# Reshaping an antibody against an IS200-like transposase

The target is a putative IS200-like transposase from Marinobacter, possibly a single domain of it.

Target sequence: MMEEMNWRKGRSVVYKNTIHLVFVTKYRRAVFTDEILTALEAIFRETCEQMGSELIECNGEGDHVHLIASVHPRHSISNFVGKLKGKSAYVLRRDYREEISPWLWGNHFWSPSYCAVSTGGASLDVVKNYVQKQQRPT

The site consists mostly of loops and includes a basic stretch, an acidic patch and several aromatic side chains. The binder is an antibody Fv.

Starting design: VH: QVQLVQSGAELKKPGSSVKVSCKASGYTFTKGEINWVKQAPGQGLEWIGRIAARIGFIHYNQDFKDKATLTVDKSTNTAYMELSSLRSEDTAVYYCAREPKPGLDDWGQGTLVTVSS VL: DIQMTQSPSTLSASVGDRVTITCKASENVDDGLSWYQQKPGKAPKLLIYGASSLHTGVPSRFSGSGSGTDFTLTISSLQPDDFATYYCGQVEPIPITFGQGTKVEVK

Co-folded model of the target and the binder:
């Protein structure tokens, strides 16, 4: 209960929503290297901060990334995801064009679908461990 | 001109293994994925898996995860598929195919693997 | 796994006929659908990718349409070279899966 108390105030209730997100590349193309995943984490962290939110974990493999984020309650999940996907696709196309262009087709970097599951309490540690065990490419 | 040239036909006994090669030319090998597809006699197409030549990342069809092992050798622009613990139902033509876009674009000529006692 | 179901299994046609083959996915595959032609003893040949994009060197009498779960390959005027077996395949989720094939044979 210790850190959860910062979510609740006297006359108002402020909830942090901790969610596990999975984004998959369009057509499951093996776009990501270790360097690109590191860049993705930095982009997601900055974007989360700009949205009053926090990136807790980020890891992935060649065709997907897992995020655990603490999301400010003012954001819908769909809007939060849209911002993360849009910003990351833009920055990667700008800064890593040569490295990623062989795997890209058309206008879409990410699959339009995503997985979003609320996580909290004791399950957070289990989900964090799962994300940390993703096998990063070299 | 993109070409994928596969190793020749193999006649194998049950319980043995086979390694099929797929040598690529006419494009930058590290800028693509190589897929493997099985076609048993008189049957349709069954995807085995694919390997990204740049990073060695592999997707396996779960049905083949304990049967097939995919590798690449970037120095020779060659992809390999090893089939282990061969059984009669592994008798098929095996194709490699390139995937530069959403579809299997360039195909090898196929390698017939026959498993018989 | 996404099941791909082609119709019909066999189709008898004459040169000049309009031929239509359908492919139905058990789940949404967006535009990740491709069409292949295969002749006996030969490797498959890509005709259509991204549901409707014509692969380089494929005659314009071939066209693809659809999205989501329902897809169609059309040959506007069948030629002698078009008697073959046709497969659809989806490449959006893993595993990649193929339809069972449609044999187009001379009437």
């Amino acid at each position: 209960m210790m850190e959860e108390m910062n979510w609740r105030k006297g006359r108002s209730v402020v909830y942090k929503n901790t969610i596990h997100l999975v984004f998959v590349t369009k057509y499951r193309r093996a776009v990501f290297t270790d360097e690109i995943l590191t860049a993705l984490e930095a982009i997601f962290r900055e974007t989360c901060e700009q949205m009053g939110s926090e990136l807790i974990e980020c890891n992935g493999e060649g065709d997907h990334v897992h995020l655990i984020a603490s999301v400010h309650p003012r954001h819908s999940i769909s809007n939060f995801v849209g911002k993360l996907k849009g910003k990351s696709a833009y920055v990667l196309r700008r800064d890593y064009r040569e490295e990623i262009s062989p795997w890209l087709w058309g206008n879409h970097f990410w699959s339009p679908s995503y997985c979003a599951v609320s996580t909290g309490g004791a399950s957070l540690d289990v989900v964090k461990n799962y994300v940390q065990k993703q096998q990063r490419p070299t | 001109q993109v070409q994928l040239v596969q190793s020749g036909a193999e006649l194998k006994k049950p319980g043995s293994s086979v390694k099929v090669s797929c040598k690529a030319s006419g494009y930058t090998f590290t800028k693509g994925e190589i897929n493997w597809v099985k076609q048993a006699p008189g049957q349709g197409l069954e995807w085995i898996g694919r390997i990204a030549a740049r990073i060695g990342f592999i997707h396996y069809n779960q049905d083949f995860k304990d049967k097939a092992t995919l590798t690449v050798d970037k120095s020779t622009n060659t992809a390999y598929m090893e089939l282990s613990s061969l059984r009669s139902e592994d008798t098929a033509v095996y194709y490699c195919a390139r995937e530069p876009k959403p579809g299997l674009d360039d195909w090898g000529q196929g390698t017939l693997v026959t498993v018989s006692s | 796994d996404i099941q791909m179901t082609q119709s019909p299994s066999t189709l008898s046609a004459s040169v000049g006929d309009r031929v239509t083959i359908t492919c139905k996915a058990s789940e949404n595959v967006d535009d990740g659908l491709s069409w292949y032609q295969q002749k006996p003893g030969k490797a498959p040949k890509l005709l259509i990718y991204g549901a409707s994009s014509l692969h380089t060197g494929v005659p314009s009498r071939f066209s693809g349409s659809g999205s989501g779960t329902d897809f169609t390959l059309t040959i506007s005027s069948l030629q002698p070279d078009d008697f073959a077996t046709y497969y659809c395949g989806q490449v959006e989720p893993i595993p990649i899966t193929f339809g069972q094939g449609t044999k187009v044979e001379v009437k």

All structures and binding effects described here are computed predictions, however plausible, and none is measured. Numbering is sequential along each chain. Binder residues carry the label VH or VL, and unlabelled residues belong to the target. Each mutant is made from, and compared with, the best design so far.

## VL D30P + D31P + V91D

What happens when two CDR-L1 aspartates become prolines and a CDR-L3 valine becomes aspartate?

Prediction: The mutant ranks far lower and has no reliable bound pose. Both original aspartates form salt bridges with Lys26, and VL Asp31 also hydrogen-bonds to Tyr27, which VL Val91 only grazes. Losing those charge pairs is a plausible cost, but the three swaps cannot be judged separately.

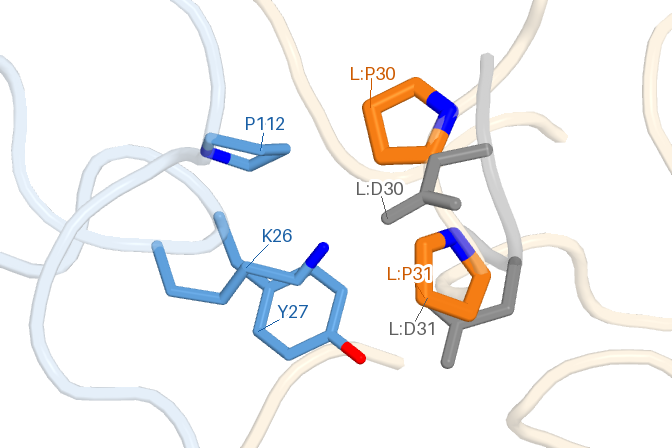
VL D30P + D31P on the earlier pose, with old side chains gray, new ones orange, and target Lys26, Tyr27 and Pro112 blue. The close-ups each come from a single predicted structure, whose polar contacts are dashed; the description keeps to bonds found in a majority of the models.

## VL V91P

How does proline fare at this CDR-L3 position?

Prediction: It ranks far lower, with no dependable placement on the target. The faint contact between VL Val91 and Tyr27 does not explain this. Proline restricts the backbone and may distort the loop.

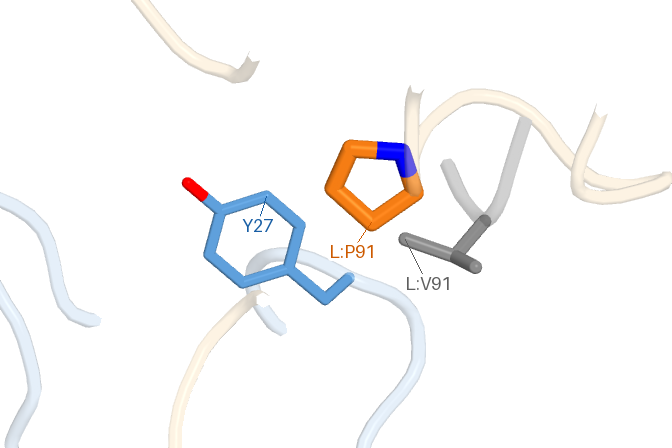
VL V91P beside target Tyr27.

## VH F57T

What follows from trading a CDR-H2 aromatic ring for threonine?

Prediction: The design ranks far lower, and its pose is uncertain. VH Phe57 rests against Ala30, Glu61, Gly62 and Asp63, a surface that threonine is probably too small to cover.

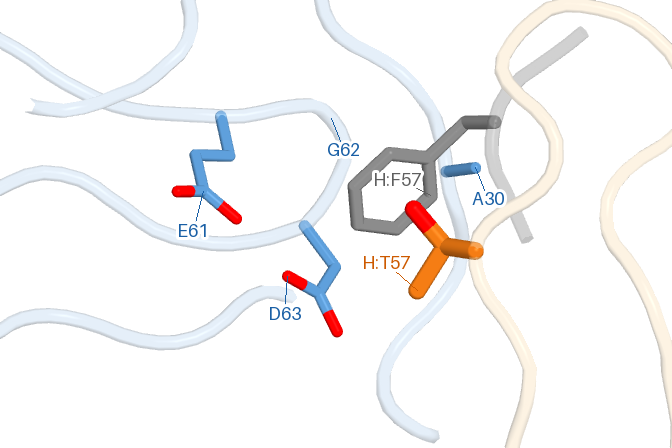
VH F57T with target Ala30, Glu61, Gly62 and Asp63.

## VH G32L

What does leucine do in place of a CDR-H1 glycine?

Prediction: This mutant ranks lower and yields no trustworthy complex. VH Gly32 just brushes Trp103, so there is little contact to lose. A bulky side chain may crowd the loop or change its shape.

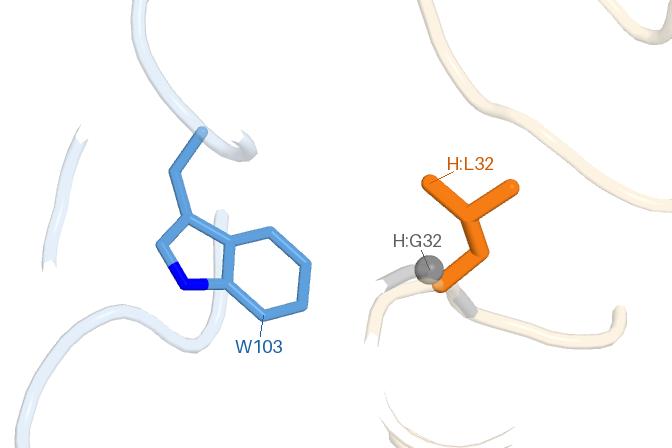
VH G32L near target Trp103.

## VH P100V

How does the design respond when this CDR-H3 proline becomes valine?

Prediction: It ranks higher and becomes the best design so far. VH Pro100 makes only glancing contact with target Arg29 and Pro102, whereas valine forms backbone hydrogen bonds with Arg29 and Trp105. Removing the ring frees a backbone NH and relaxes the loop, which may permit those bonds.

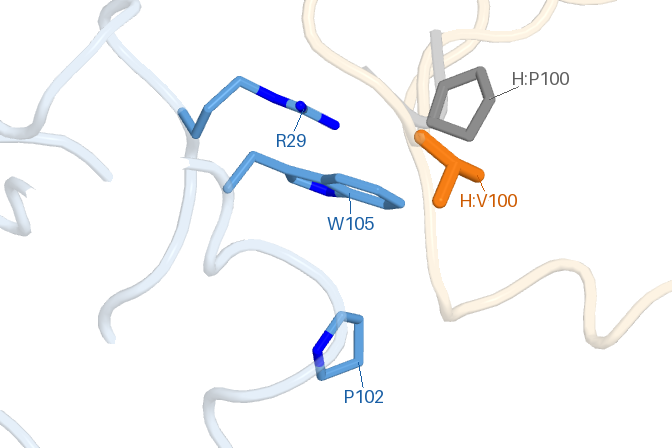
VH P100V among target Arg29, Pro102 and Trp105.

## VH G32A + I55D + F57Y

What comes of adding a methyl group in CDR-H1, along with an acid and a hydroxyl in CDR-H2?

Prediction: The combination ranks higher, and all three swaps carry forward. VH Tyr57 keeps a ring against Glu61, Gly62 and Asp63 while adding hydrogen bonds to both acids. VH Ala32 still only brushes Trp103. VH Asp55 trades isoleucine's packing against Pro137 for light contact with Phe32, Pro137 and Thr138.

Elsewhere, VH Glu33 gains contact with Trp103 but loses its bond to the Ala30 backbone, and Trp105 loses its bond to VH Val100 and its packing with VH Lys101. The tyrosine's new bonds could explain the gain, though no swap is isolated.

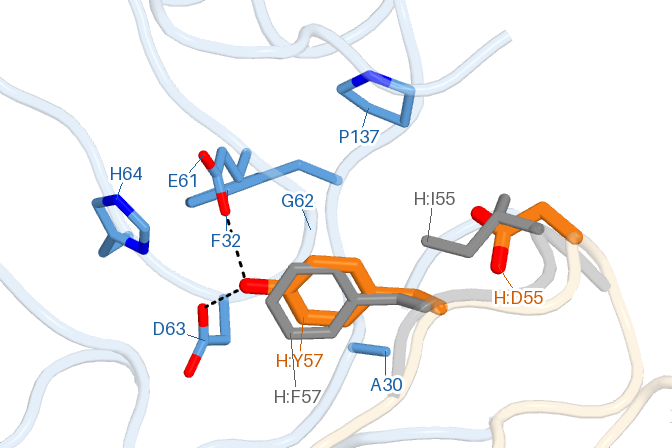
VH I55D + F57Y with target Phe32, Glu61, Asp63, Pro137 and their neighbours.

## VH R54S

What is the effect of shortening a CDR-H2 arginine to serine?

Prediction: Serine ranks far lower, leaving the binding mode unresolved. VH Arg54 hydrogen-bonds to the backbone of Ala30 and Val31 and lies against Trp103. Serine probably lacks the reach to do both jobs.

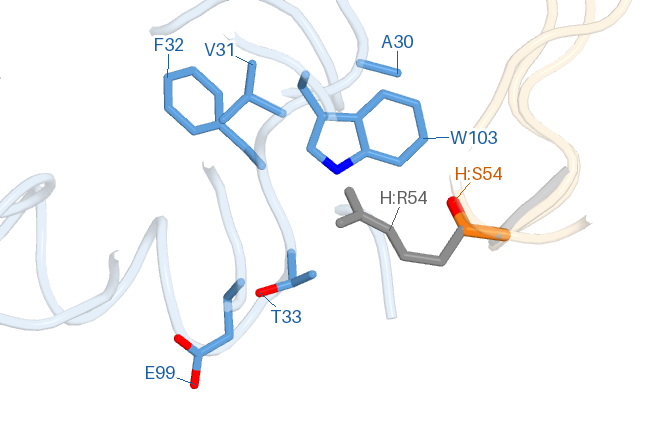
VH R54S on the earlier pose, near target Ala30, Val31 and Trp103.

## VH Y57H

How does histidine compare with tyrosine at the acidic patch?

Prediction: It ranks far lower, and no convincing pose emerges. VH Tyr57 both covers the patch and bonds to Glu61 and Asp63. Histidine can also donate hydrogen bonds, but its smaller, more polar ring may fit this surface poorly.

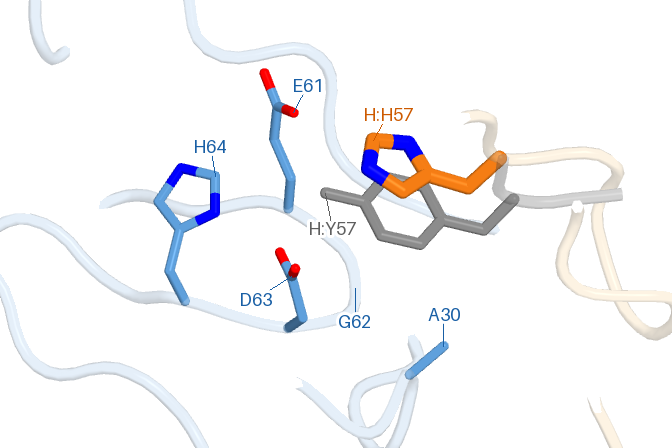
VH Y57H facing target Glu61, Gly62 and Asp63.

## VH E99Q

What happens when a CDR-H3 glutamate becomes its neutral amide?

Prediction: The mutant ranks higher, so glutamine is kept. The backbone hydrogen bond to Arg29 is unchanged. VH Glu33 gains packing against Arg29 and VH Arg54 against Thr33, while VH Arg50 comes close to the like-charged Arg29. These mixed shifts do not clearly explain the improvement.

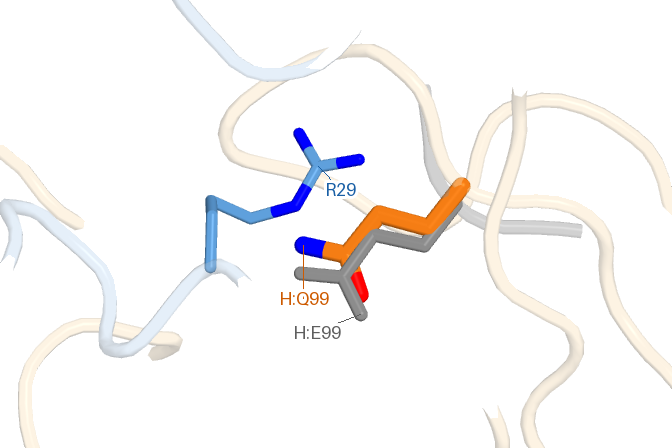
VH E99Q next to target Arg29.

## VL D30V

How does valine fare in place of a single CDR-L1 aspartate?

Prediction: The design ranks far lower and cannot be placed with confidence. VL Asp30 forms a salt bridge with Lys26 that valine cannot make, which suggests that this charge pair matters even with other acids nearby.

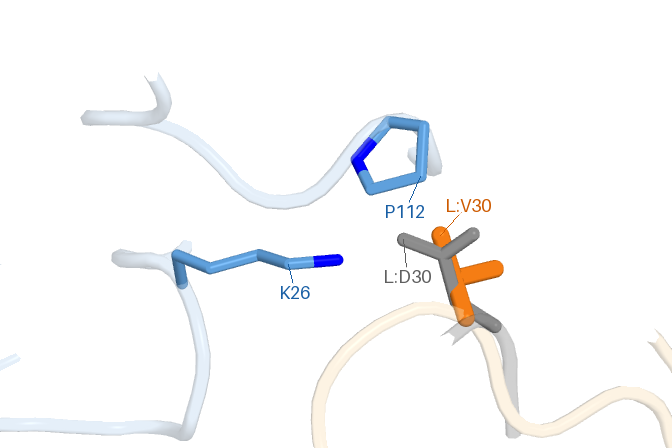
VL D30V on the earlier pose, with target Lys26 and Pro112.

## VH P102K

What does lysine do in place of this CDR-H3 proline?

Prediction: It ranks far lower. Lysine retains proline's packing against Tyr27 and Trp105 and adds a hydrogen bond to Tyr27. Although some packing is gained elsewhere, VH Gln99 loses its bond to Arg29, VL Asp31 its salt bridge with Lys26, and VL Tyr49 its contact with Trp105. Those losses appear to outweigh the local gain.

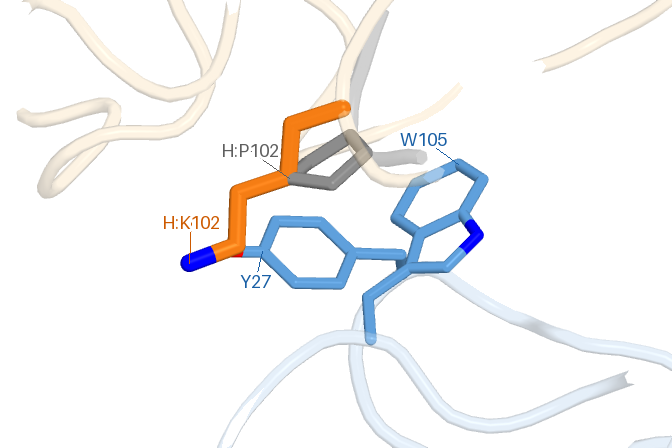
VH P102K with target Tyr27 and Trp105.

## VH P102W

What about tryptophan at the same position?

Prediction: This too ranks far lower, here without a settled pose. Taken with the lysine result, it suggests that the space by Tyr27 and Trp105 suits proline's compact shape or the backbone bend it imposes.

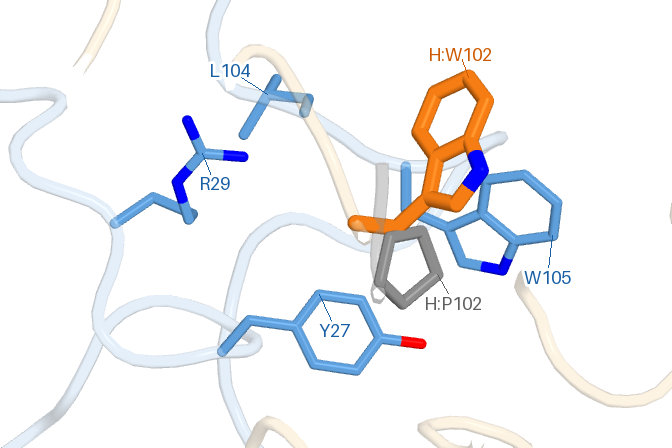
VH P102W among target Tyr27, Arg29, Leu104 and Trp105.

## VH A32R + VH Y57D + VL I94L

How do arginine in CDR-H1, aspartate in CDR-H2 and leucine in CDR-L3 perform together?

Prediction: The trio ranks lower. VH Arg32 reaches the backbone of target Pro102, where alanine only grazed Trp103, and VL Leu94 preserves packing against Arg28. VH Asp57 replaces tyrosine's broad contacts with a bond to the Gly62 backbone. VH His59 also loses Asp63, and VH Arg50 its bond to Tyr27. An acid beside Glu61 and Asp63 may be repelled, but its share of the loss is unknown.

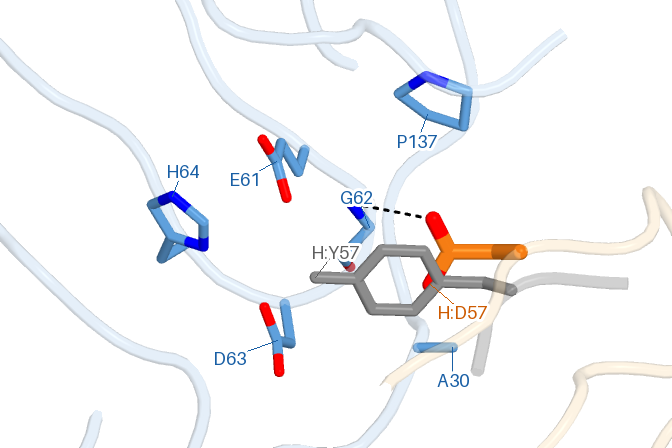
VH Y57D beside target Glu61, Gly62 and Asp63.

## VL P93D

What results when a CDR-L3 proline becomes aspartate?

Prediction: This mutant ranks higher and takes over as the best design so far. VL Pro93 scarcely meets Arg28, whereas aspartate forms a salt bridge with it. Giving the basic stretch another acidic partner probably accounts for the gain.

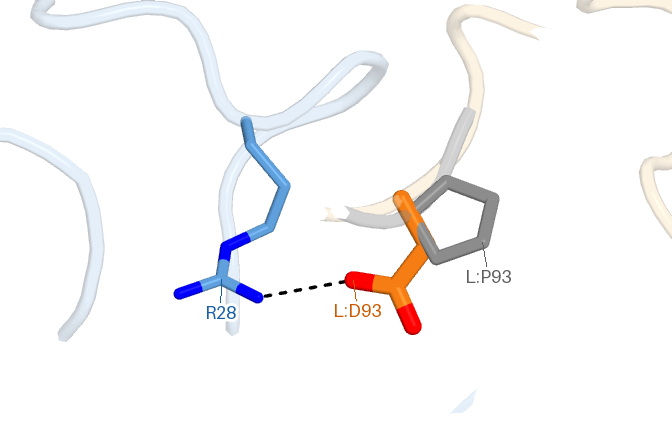
VL P93D alongside target Arg28.

## VL I94L

What does the leucine swap do alone?

Prediction: It ranks about the same, so isoleucine stays. Both side chains lie against Arg28. VH Arg54 gains a bond to the Phe32 backbone, while VH Tyr57 loses contact with Ala30. Leucine therefore seems an unlikely cause of the earlier trio's decline.

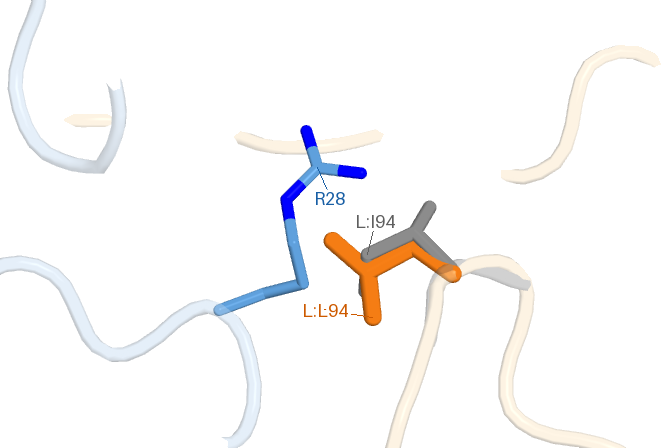
VL I94L next to target Arg28.

## VH A52G + VH Y57W + VL D31L

What is the joint effect of glycine and tryptophan in CDR-H2 and leucine in CDR-L1?

Prediction: Together they rank far lower. VH Gly52 gives up alanine's slight contact with Ala30 and Trp103. VH Trp57 still covers Ala30, Glu61 and Gly62 but lacks tyrosine's hydrogen bonds. VL Leu31 merely skims Tyr27, where aspartate paired with Lys26 and bonded to Tyr27 and His108, and VL Glu92 loses packing against Lys26. Lost polar contacts on both chains are the likely cause, though no single swap can be blamed.

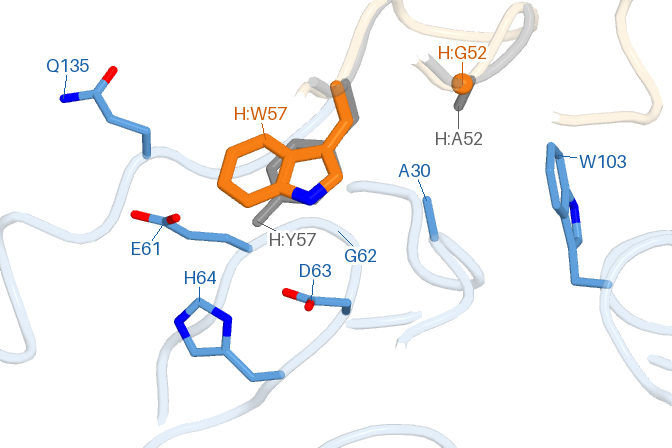
VH A52G + Y57W with target Ala30, Glu61, Gly62, Asp63 and Trp103.

## The final design and what the target wants

The best design overall carries VH G32A + I55D + F57Y + E99Q + P100V and VL P93D. It ranks far higher than the start, and its interface is predicted with confidence.

Final design: VH: QVQLVQSGAELKKPGSSVKVSCKASGYTFTKAEINWVKQAPGQGLEWIGRIAARDGYIHYNQDFKDKATLTVDKSTNTAYMELSSLRSEDTAVYYCARQVKPGLDDWGQGTLVTVSS VL: DIQMTQSPSTLSASVGDRVTITCKASENVDDGLSWYQQKPGKAPKLLIYGASSLHTGVPSRFSGSGSGTDFTLTISSLQPDDFATYYCGQVEDIPITFGQGTKVEVK

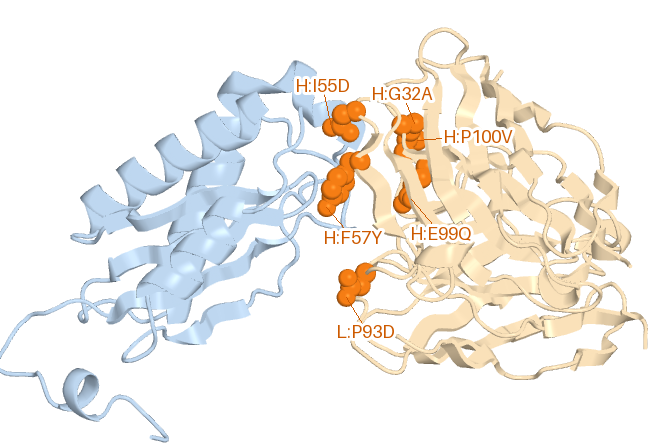
The whole final complex, with the target pale blue, the binder pale orange and side chains that differ from the start as orange spheres.

The predictions favor acids facing the basic stretch: VL Asp30, VL Asp31 and VL Glu92 at Lys26, VL Asp93 at Arg28, and VH Glu33 at Arg29. At the acidic patch they favor a six-membered aromatic ring, with VH Tyr57 also offering a hydroxyl. They prefer the long VH Arg54 for reaching the target's backbone and the compact VH Pro102 against Tyr27 and Trp105. Neutral VH Gln99 and VH Val100 suit the backbone contact with Arg29, and either isoleucine or leucine serves at VL 94.

The predictions disfavor removing the acids around Lys26, shrinking VH 54 or VH 57, putting large side chains at VH 32 or VH 102, and placing proline at VL 91.